Designing a nanobody against Marinoscillum acylphosphatase

The target is acylphosphatase from Marinoscillum, with this sequence: MALEIRCFGKVQGVFFRASTKNLADDLKLKGWVQNEVEGSVLIHAEGDYKKLAELLEWSKEGPQFAVVNRVESWEAPDEDYPTFEIRQR

The site spans part of a β-sheet, a neighbouring helix and nearby loop residues. The binder is a 123-residue nanobody that starts as: QLQLQESGPGLVKPSETLSLTCTVSGGLIFLTETYNGWIRQPPGKGLEWIGHIYADGSTNYNPSLENRVTISVDTSKNQFSLKLSSVTAADTAVYYCARESFNLRSGRITDVRGQGTLVTVSS

Predicted complex (target, then binder):
Amino acid sequence: MALEIRCFGKVQGVFFRASTKNLADDLKLKGWVQNEVEGSVLIHAEGDYKKLAELLEWSKEGPQFAVVNRVESWEAPDEDYPTFEIRQR
Amino acid sequence: QLQLQESGPGLVKPSETLSLTCTVSGGLIFLTETYNGWIRQPPGKGLEWIGHIYADGSTNYNPSLENRVTISVDTSKNQFSLKLSSVTAADTAVYYCARESFNLRSGRITDVRGQGTLVTVSS
């Protein structure tokens, strides 16, 4: 199962993507994280659903200087990524 | 992959409360772009929507049933439930838990339904 998460707020320029990758690697999740043109951060994560739940809970706060105002989350198909990577837009 | 499974008594006496649980496996019960709920099919009749619950805890119920229906969630068990009070023989039906999910990136809508469980209301 894959999970997609979109975070809104002060989430770009605050190391959100780097922090997401570090956590995803620790949780053994695969996928990617990217900045969106409208200022949100979008995450695609694949792996164990309990670990996906941990990532989702973390994303509601994000890293120290982030201000997350709203989170959208939905189920997505697995795309079978071998690693978790930061994507450029 | 994501599956829904109904559980609960198959026989309920008139005037008592019908109580069912739906267990979600292979996925998370609380995602903002999903809702979980219940439908039923009385013998020889079409499907009747009972109600659903969103991630924020808000509910929508079929107006014909709303005085007797409660849908609730137990996040710790990845479950949601149905209580239907003051049952009569008219409430005999196959009950299904159901989930609708919206993928905001792809635009895909996915519907998942349990296998169904027969609940008979009888003396």
């Amino acid at each position: 199962m894959a999970l997609e998460i979109r975070c809104f707020g002060k989430v770009q320029g605050v190391f959100f993507r780097a922090s997401t990758k570090n956590l995803a690697d620790d949780l053994k999740l695969k996928g990617w994280v990217q900045n969106e043109v409208e200022g949100s951060v979008l995450i695609h994560a694949e792996g164990d659903y309990k670990k996906l739940a941990e990532l989702l809970e973390w994303s509601k706060e994000g890293p120290q200087f982030a201000v997350v105002n709203r989170v959208e989350s939905w189920e997505a198909p697995d795309e079978d990524y071998p690693t978790f990577e930061i994507r450029q837009r | 992959q994501l599956q829904l499974q109904e559980s609960g008594p198959g026989l309920v006496k008139p005037s008592e409360t019908l109580s069912l649980t739906c267990t979600v496996s292979g996925g998370l019960i609380f995602l903002t772009e999903t809702y979980n709920g219940w439908i039923r099919q009385p013998p020889g009749k079409g499907l009747e929507w009972i109600g659903h619950i969103y991630a924020d805890g808000s509910t929508n119920y079929n107006p014909s049933l709303e005085n007797r229906v409660t849908i609730s969630v137990d996040t710790s068990k990845n479950q949601f439930s149905l209580k239907l009070s003051s049952v009569t023989a008219a409430d005999t039906a196959v009950y299904y838990c159901a989930r609708e999910s919206f993928n905001l990136r792809s635009g895909r809508i996915t519907d998942v339904r349990g296998q169904g469980t027969l609940v008979t209301v009888s003396s």

Residues are numbered sequentially along each chain, not by an antibody scheme. All structures and changes in binding here are computed, not measured.

The target's helix presents Y49, L52, A53 and L56, while one strand carries E72, S73, W74 and E75, and others supply L3, E4, R6, W32 and L42. The nanobody's CDR1 loop touches the helix and pairs backbone to backbone with target S73. Its CDR3 loop lies over target W74 and the surrounding residues. Each round edits the current lead, the best design so far, and is compared with it.

Does L104P in CDR3 tend to improve or spoil binding? It is predicted to improve it. Leucine rests against target E72 and W74, whereas proline keeps only W74, and binder R105 loses a salt bridge to target E79. These losses do not explain the gain, though proline may stiffen the loop in a useful shape. L104P is carried forward.

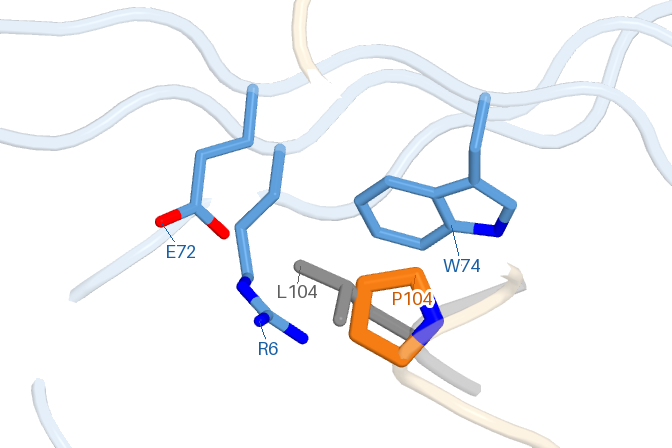
L104P near target R6, E72 and W74, with the old side chain in gray, the new one in orange and target residues in blue. In every panel, a dashed line is a polar contact in that particular model; a bond that most other predictions lack is treated as absent in the text.

Does L31H in CDR1 weaken or strengthen the association? It greatly weakens it in the prediction. Leucine nestles among target L3, S73, W74 and E75, and with histidine the binder has no reliable placement. A polar ring probably suits this partly greasy patch poorly. The lead keeps L31.

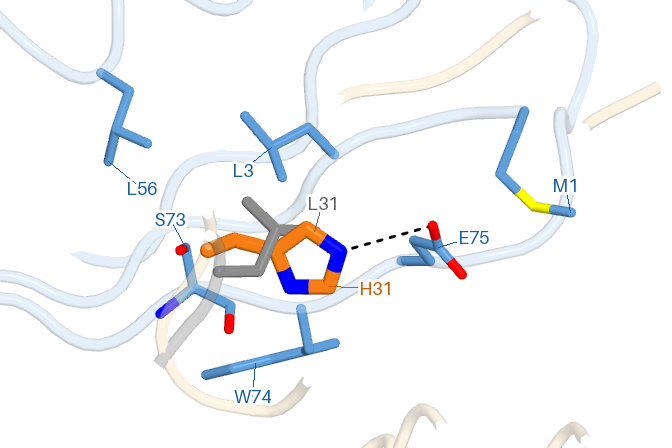
L31H with target M1, L3, L56, S73, W74 and E75.

Is the CDR1 variant L28K/E33W predicted to be the better binder? No, it is predicted to be far worse. In the lead, L28 lies against target Y49, L52 and A53. Binder E33 pairs with the backbone of target S73 and touches W74, despite sitting near the like charge of target E72. The variant cannot be placed with confidence. A charge against the helix or a bulky ring against the strand could be responsible, and neither replacement is kept.

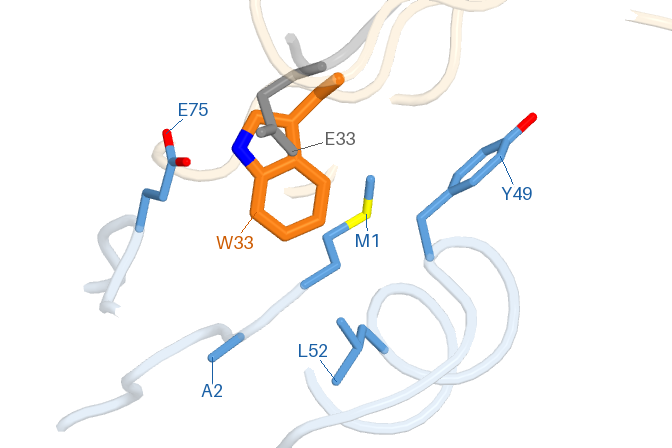
E33W with target M1, A2, Y49, L52 and E75, the earlier binder overlaid on the variant.

Claim: L28T binds better than the current lead. Agree or disagree? Disagree; it is predicted to bind worse. Threonine gives up leucine's contacts with target Y49, L52 and A53 and only grazes target M1. It seems too short and polar to cover the helix, so L28 stays.

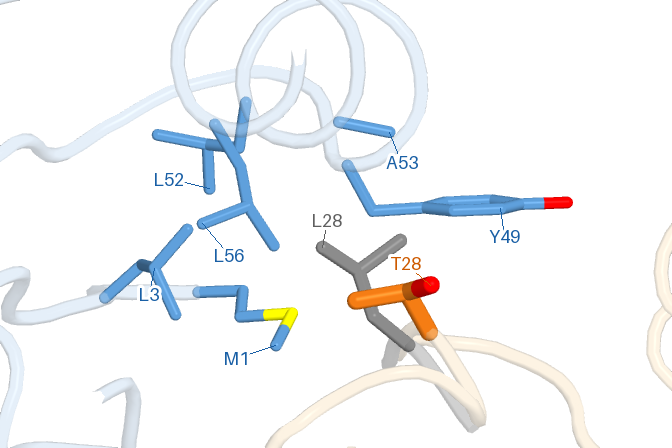
L28T with target M1, L3, Y49, L52, A53 and L56.

What is the expected outcome of L28V/S101H, which alters both CDR1 and CDR3? Probably much diminished binding. Valine leaves the helix, touching target M1 and bonding through its backbone to target E75. Histidine trades serine's hydrogen bond to target E75 for one to the backbone of target S73.

The whole binder shifts: its F30 settles on target L3, L52 and A53, while its T32 loses both contact with target E72 and backbone pairing with target S73. That disturbed pairing may be the main cost, but it cannot be assigned to either replacement. Both are dropped.

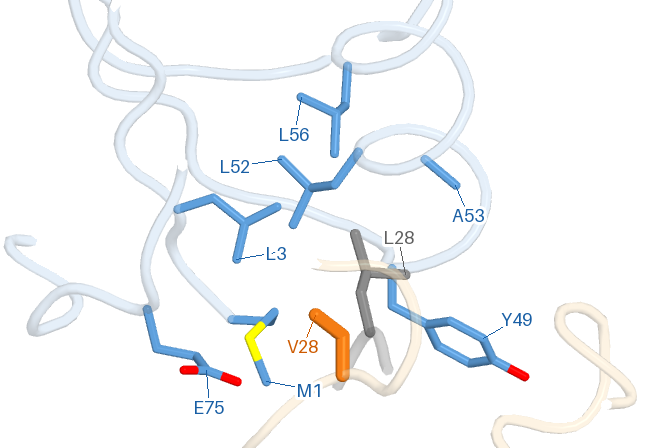
L28V with target M1, L3, Y49, L52, A53, L56 and E75.

Does G27Y in CDR1 push affinity up or down? Sharply down, as computed. Glycine only brushes target M1 and Y49, yet with tyrosine no convincing complex emerges. The loop may need glycine's backbone freedom, or may lack room for a ring. G27 remains.

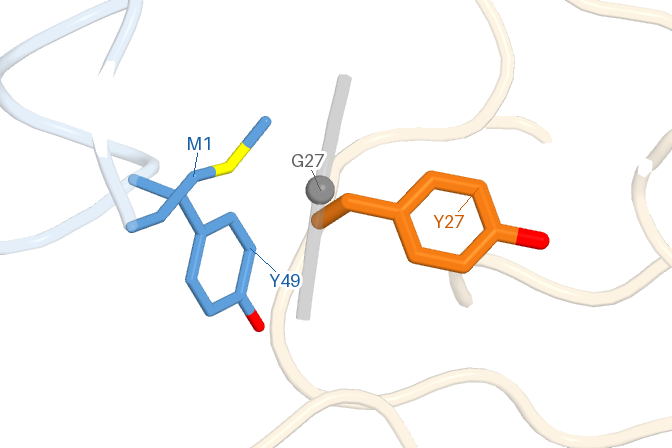
G27Y beside target M1 and Y49.

Would E100R in CDR3 improve or spoil binding? It is expected to improve it. Neither side chain holds a lasting contact with the target, so contacts offer no explanation. One possibility is that exchanging a negative charge for a positive one suits a site bearing target E4, E72 and E75. E100R joins L104P in the current lead.

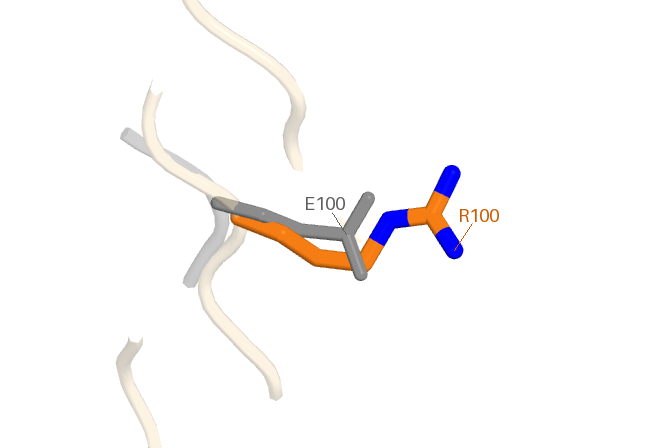
E100R, with no target residue close enough to draw.

Does R105H in CDR3 weaken or strengthen the association? It weakens the modelled association severely. Arginine forms a salt bridge with target E4 and leans on target W32. Histidine does neither and sits on target L42 and W74. Shorter and mostly uncharged, it probably cannot make up for the lost ion pair. The lead keeps R105.

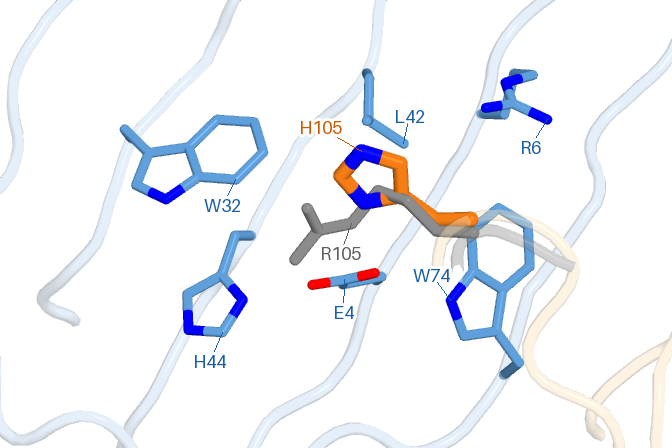
R105H with target E4, R6, W32, L42, H44 and W74.

Is G26N in CDR1 predicted to give the better binder? No, it is predicted to be comparable. Glycine's backbone hydrogen bond to target Y49 gives way to glancing contacts with target M1 and Y49, which suggests that this bond matters little. The lead is unchanged.

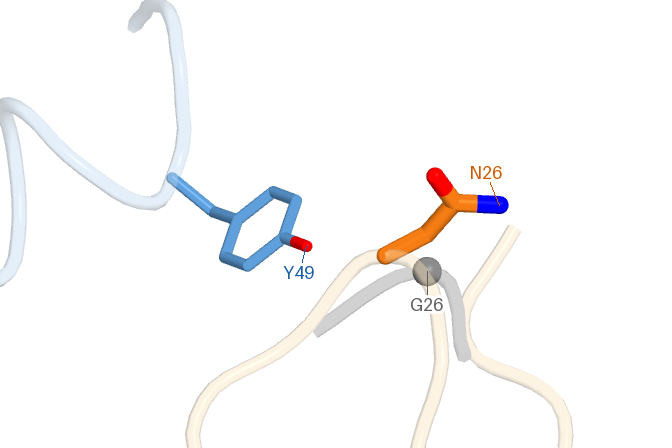
G26N beside target Y49.

Claim: the CDR1 variant L31K/T32S binds better than the current lead. Agree or disagree? Disagree; its predicted binding is far worse. In the lead, L31 covers the patch between target L3 and W74, while T32 touches target E72 and bonds to target S73 through both backbone and side chain. The variant's position is too uncertain to read. Lysine may bring charge into a sheltered spot, and serine lacks threonine's methyl group, but their effects are not separated. Neither is kept.

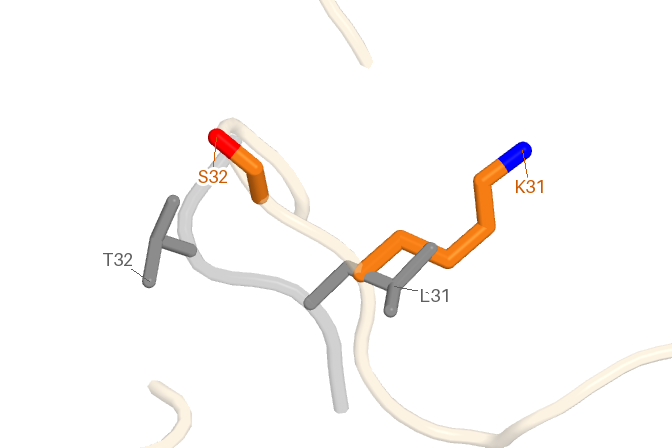
L31K/T32S, the earlier binder overlaid on the variant, with no target residue drawn.

What is the expected outcome of L31Y? Probably diminished binding. Tyrosine meets the same target residues as leucine, L3, S73, W74 and E75, but binder E33 no longer rests against target S73. The larger ring may nudge CDR1 away from its best fit along the strand. L31 stays.

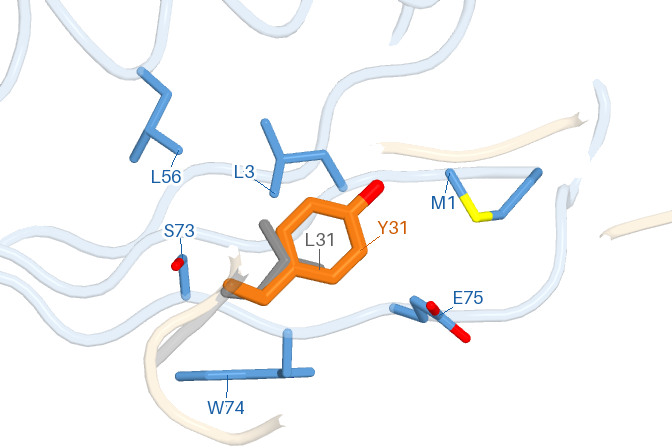
L31Y with target M1, L3, L56, S73, W74 and E75.

Does S101R move affinity up or down? Far down, by prediction. Serine hydrogen-bonds to target E75, and with arginine no dependable arrangement of the two proteins is found. Although the opposite charges look attractive, arginine may simply be too long for this space. The replacement is discarded.

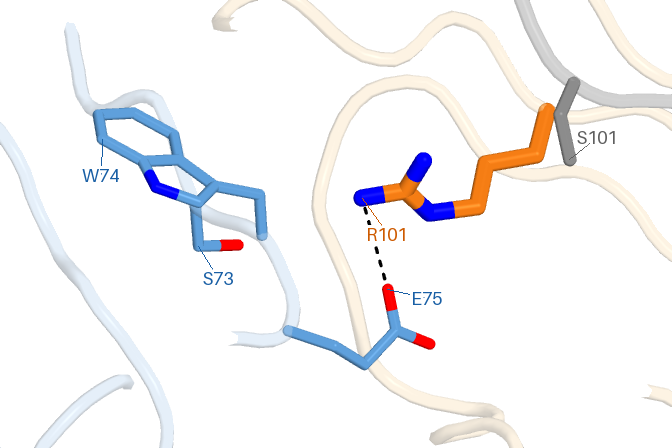
S101R with target S73, W74 and E75, the earlier binder overlaid on the variant.

Does N103T/R105K in CDR3 tend to improve or spoil binding? It is predicted to spoil it badly. Threonine still touches target W74 but loses asparagine's hydrogen bond to it. Lysine loses arginine's hold on target E4 and W32 and lies on target L42, near the positive target R6. Keeping the charge does not preserve the salt bridge here, though either replacement could drive the decline. The lead stands.

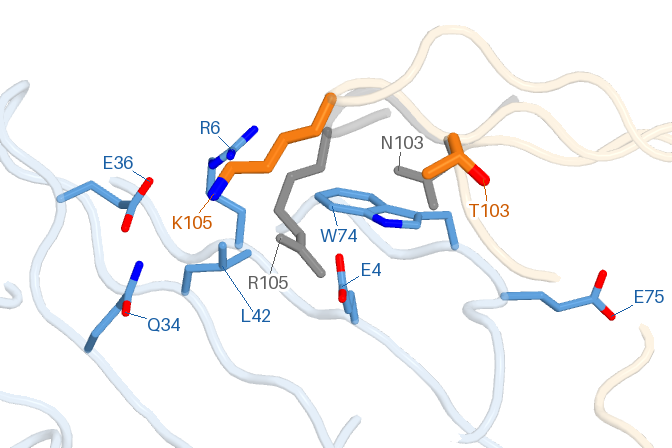
N103T/R105K with target E4, R6, Q34, E36, L42, W74 and E75.

Does S101H alone weaken or strengthen the association? It weakens it, as modelled. Histidine presses against target E75 without making serine's hydrogen bond, so added bulk appears a poor trade for a well-placed hydroxyl. S101 stays.

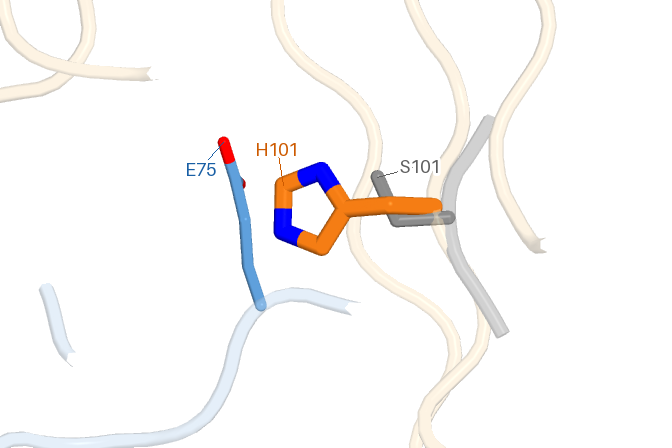
S101H beside target E75.

Is P104W/R105D predicted to be the better binder? No, it is predicted to be much worse. Tryptophan touches target W74, as proline does. Aspartate loses arginine's contacts with target E4 and W32, gains a salt bridge to target R6 and touches target L42, but sits near the negative target E4 and E36. Contact with target E72 also passes from binder T32 to E33. Repulsion and the loss of proline's rigidity may both contribute, and the pair is dropped.

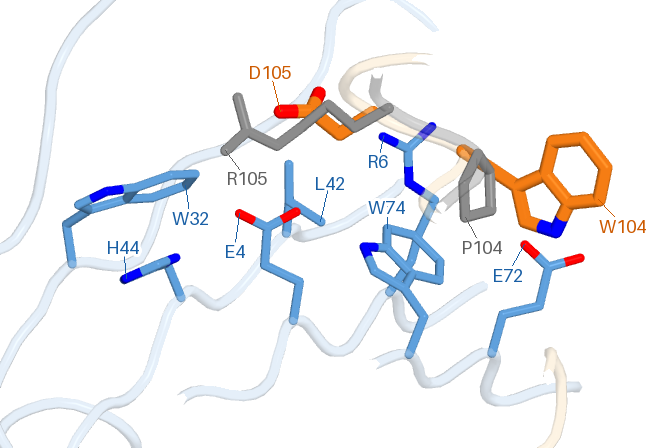
P104W/R105D with target E4, R6, W32, L42, H44, E72 and W74.

Claim: S101T binds better than the current lead. Agree or disagree? Disagree; it is computed to bind worse. Threonine preserves the hydrogen bond to target E75, but binder R105 loses contact with target W32. Even an extra methyl group may be enough to shift CDR3. The lead keeps serine.

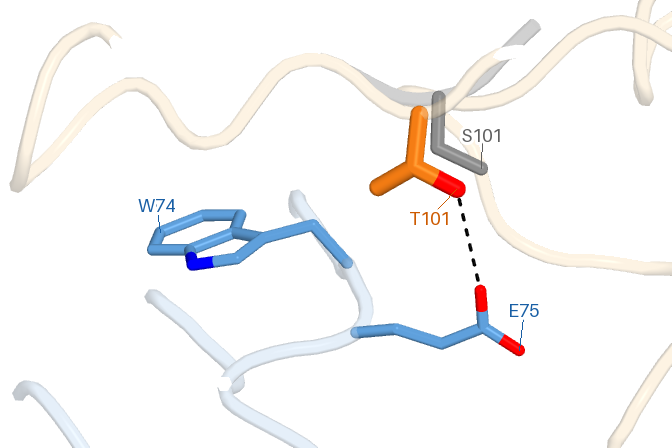
S101T with target W74 and E75.

What is the expected outcome of Y35R/D111L, in CDR1 and CDR3 respectively? Probably improved binding. Neither position touches the target consistently before or after, so contacts leave the gain unexplained. Both replacements make the binder more positive, as E100R does, which may suit the acidic site, although they could instead act on loop shape. They enter the current lead together, and neither can take the credit alone.

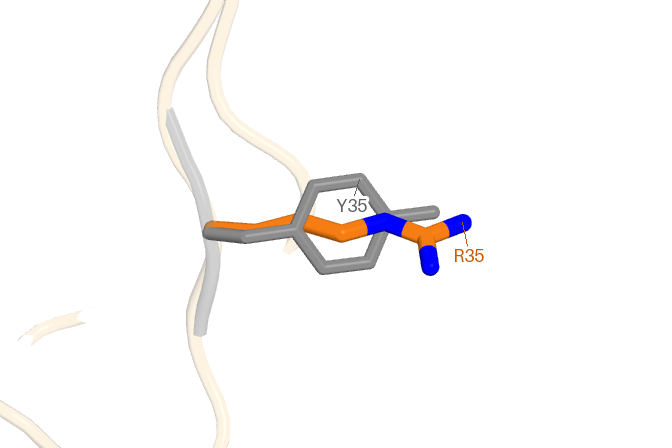
Y35R, with no target residue close enough to draw.

Does P104E push affinity up or down? Steeply down, in the prediction. Glutamate keeps proline's contact with target W74 but puts a negative charge beside target E72. CDR1 loosens too: binder G26 loses its bond to target Y49, L28 its contact with target L52, and T32 one backbone bond to target S73. Repulsion, perhaps with a more flexible loop, seems to unsettle the wider interface. P104 stays.

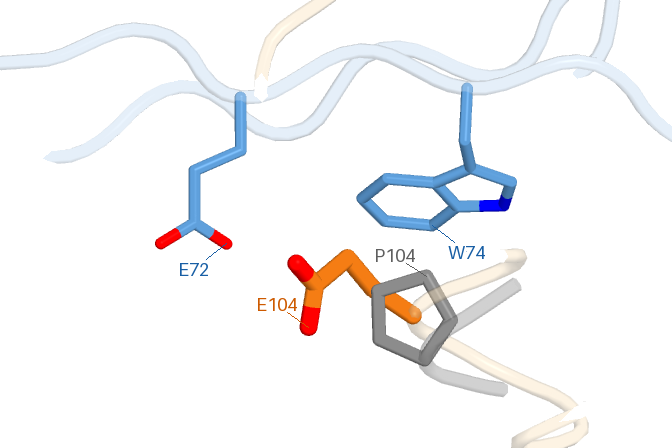
P104E with target E72 and W74.

The best design overall is Y35R/E100R/L104P/D111L, which is predicted to bind far better than the start and has a confidently modelled interface. Its sequence is: QLQLQESGPGLVKPSETLSLTCTVSGGLIFLTETRNGWIRQPPGKGLEWIGHIYADGSTNYNPSLENRVTISVDTSKNQFSLKLSSVTAADTAVYYCARRSFNPRSGRITLVRGQGTLVTVSS

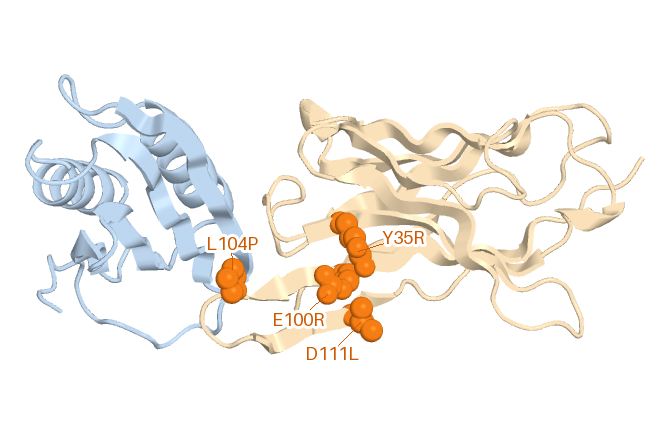
The whole final complex, with the target in pale blue, the binder in pale orange and the side chains that differ from the start as orange spheres.

Against this target, the predictions favor a CDR1 with leucine-sized nonpolar side chains at 28, on the target helix, and at 31, between target L3 and W74. They favor glycine over a large ring at 27, and keeping binder T32 and E33 paired with the backbone of target S73. In CDR3, the favored arrangement has R99 and a small serine at 101 engaging target E75, N103 and proline at 104 on target W74, and arginine at 105 reaching target E4 and W32.

Away from direct contact, the predictions favor replacements that make the binder more positive, although charge is only an inferred cause. They argue against shorter or charged residues at binder position 28, rings or charge at 31, anything larger than serine at 101, an acid at 104 beside target E72, and giving up arginine at 105.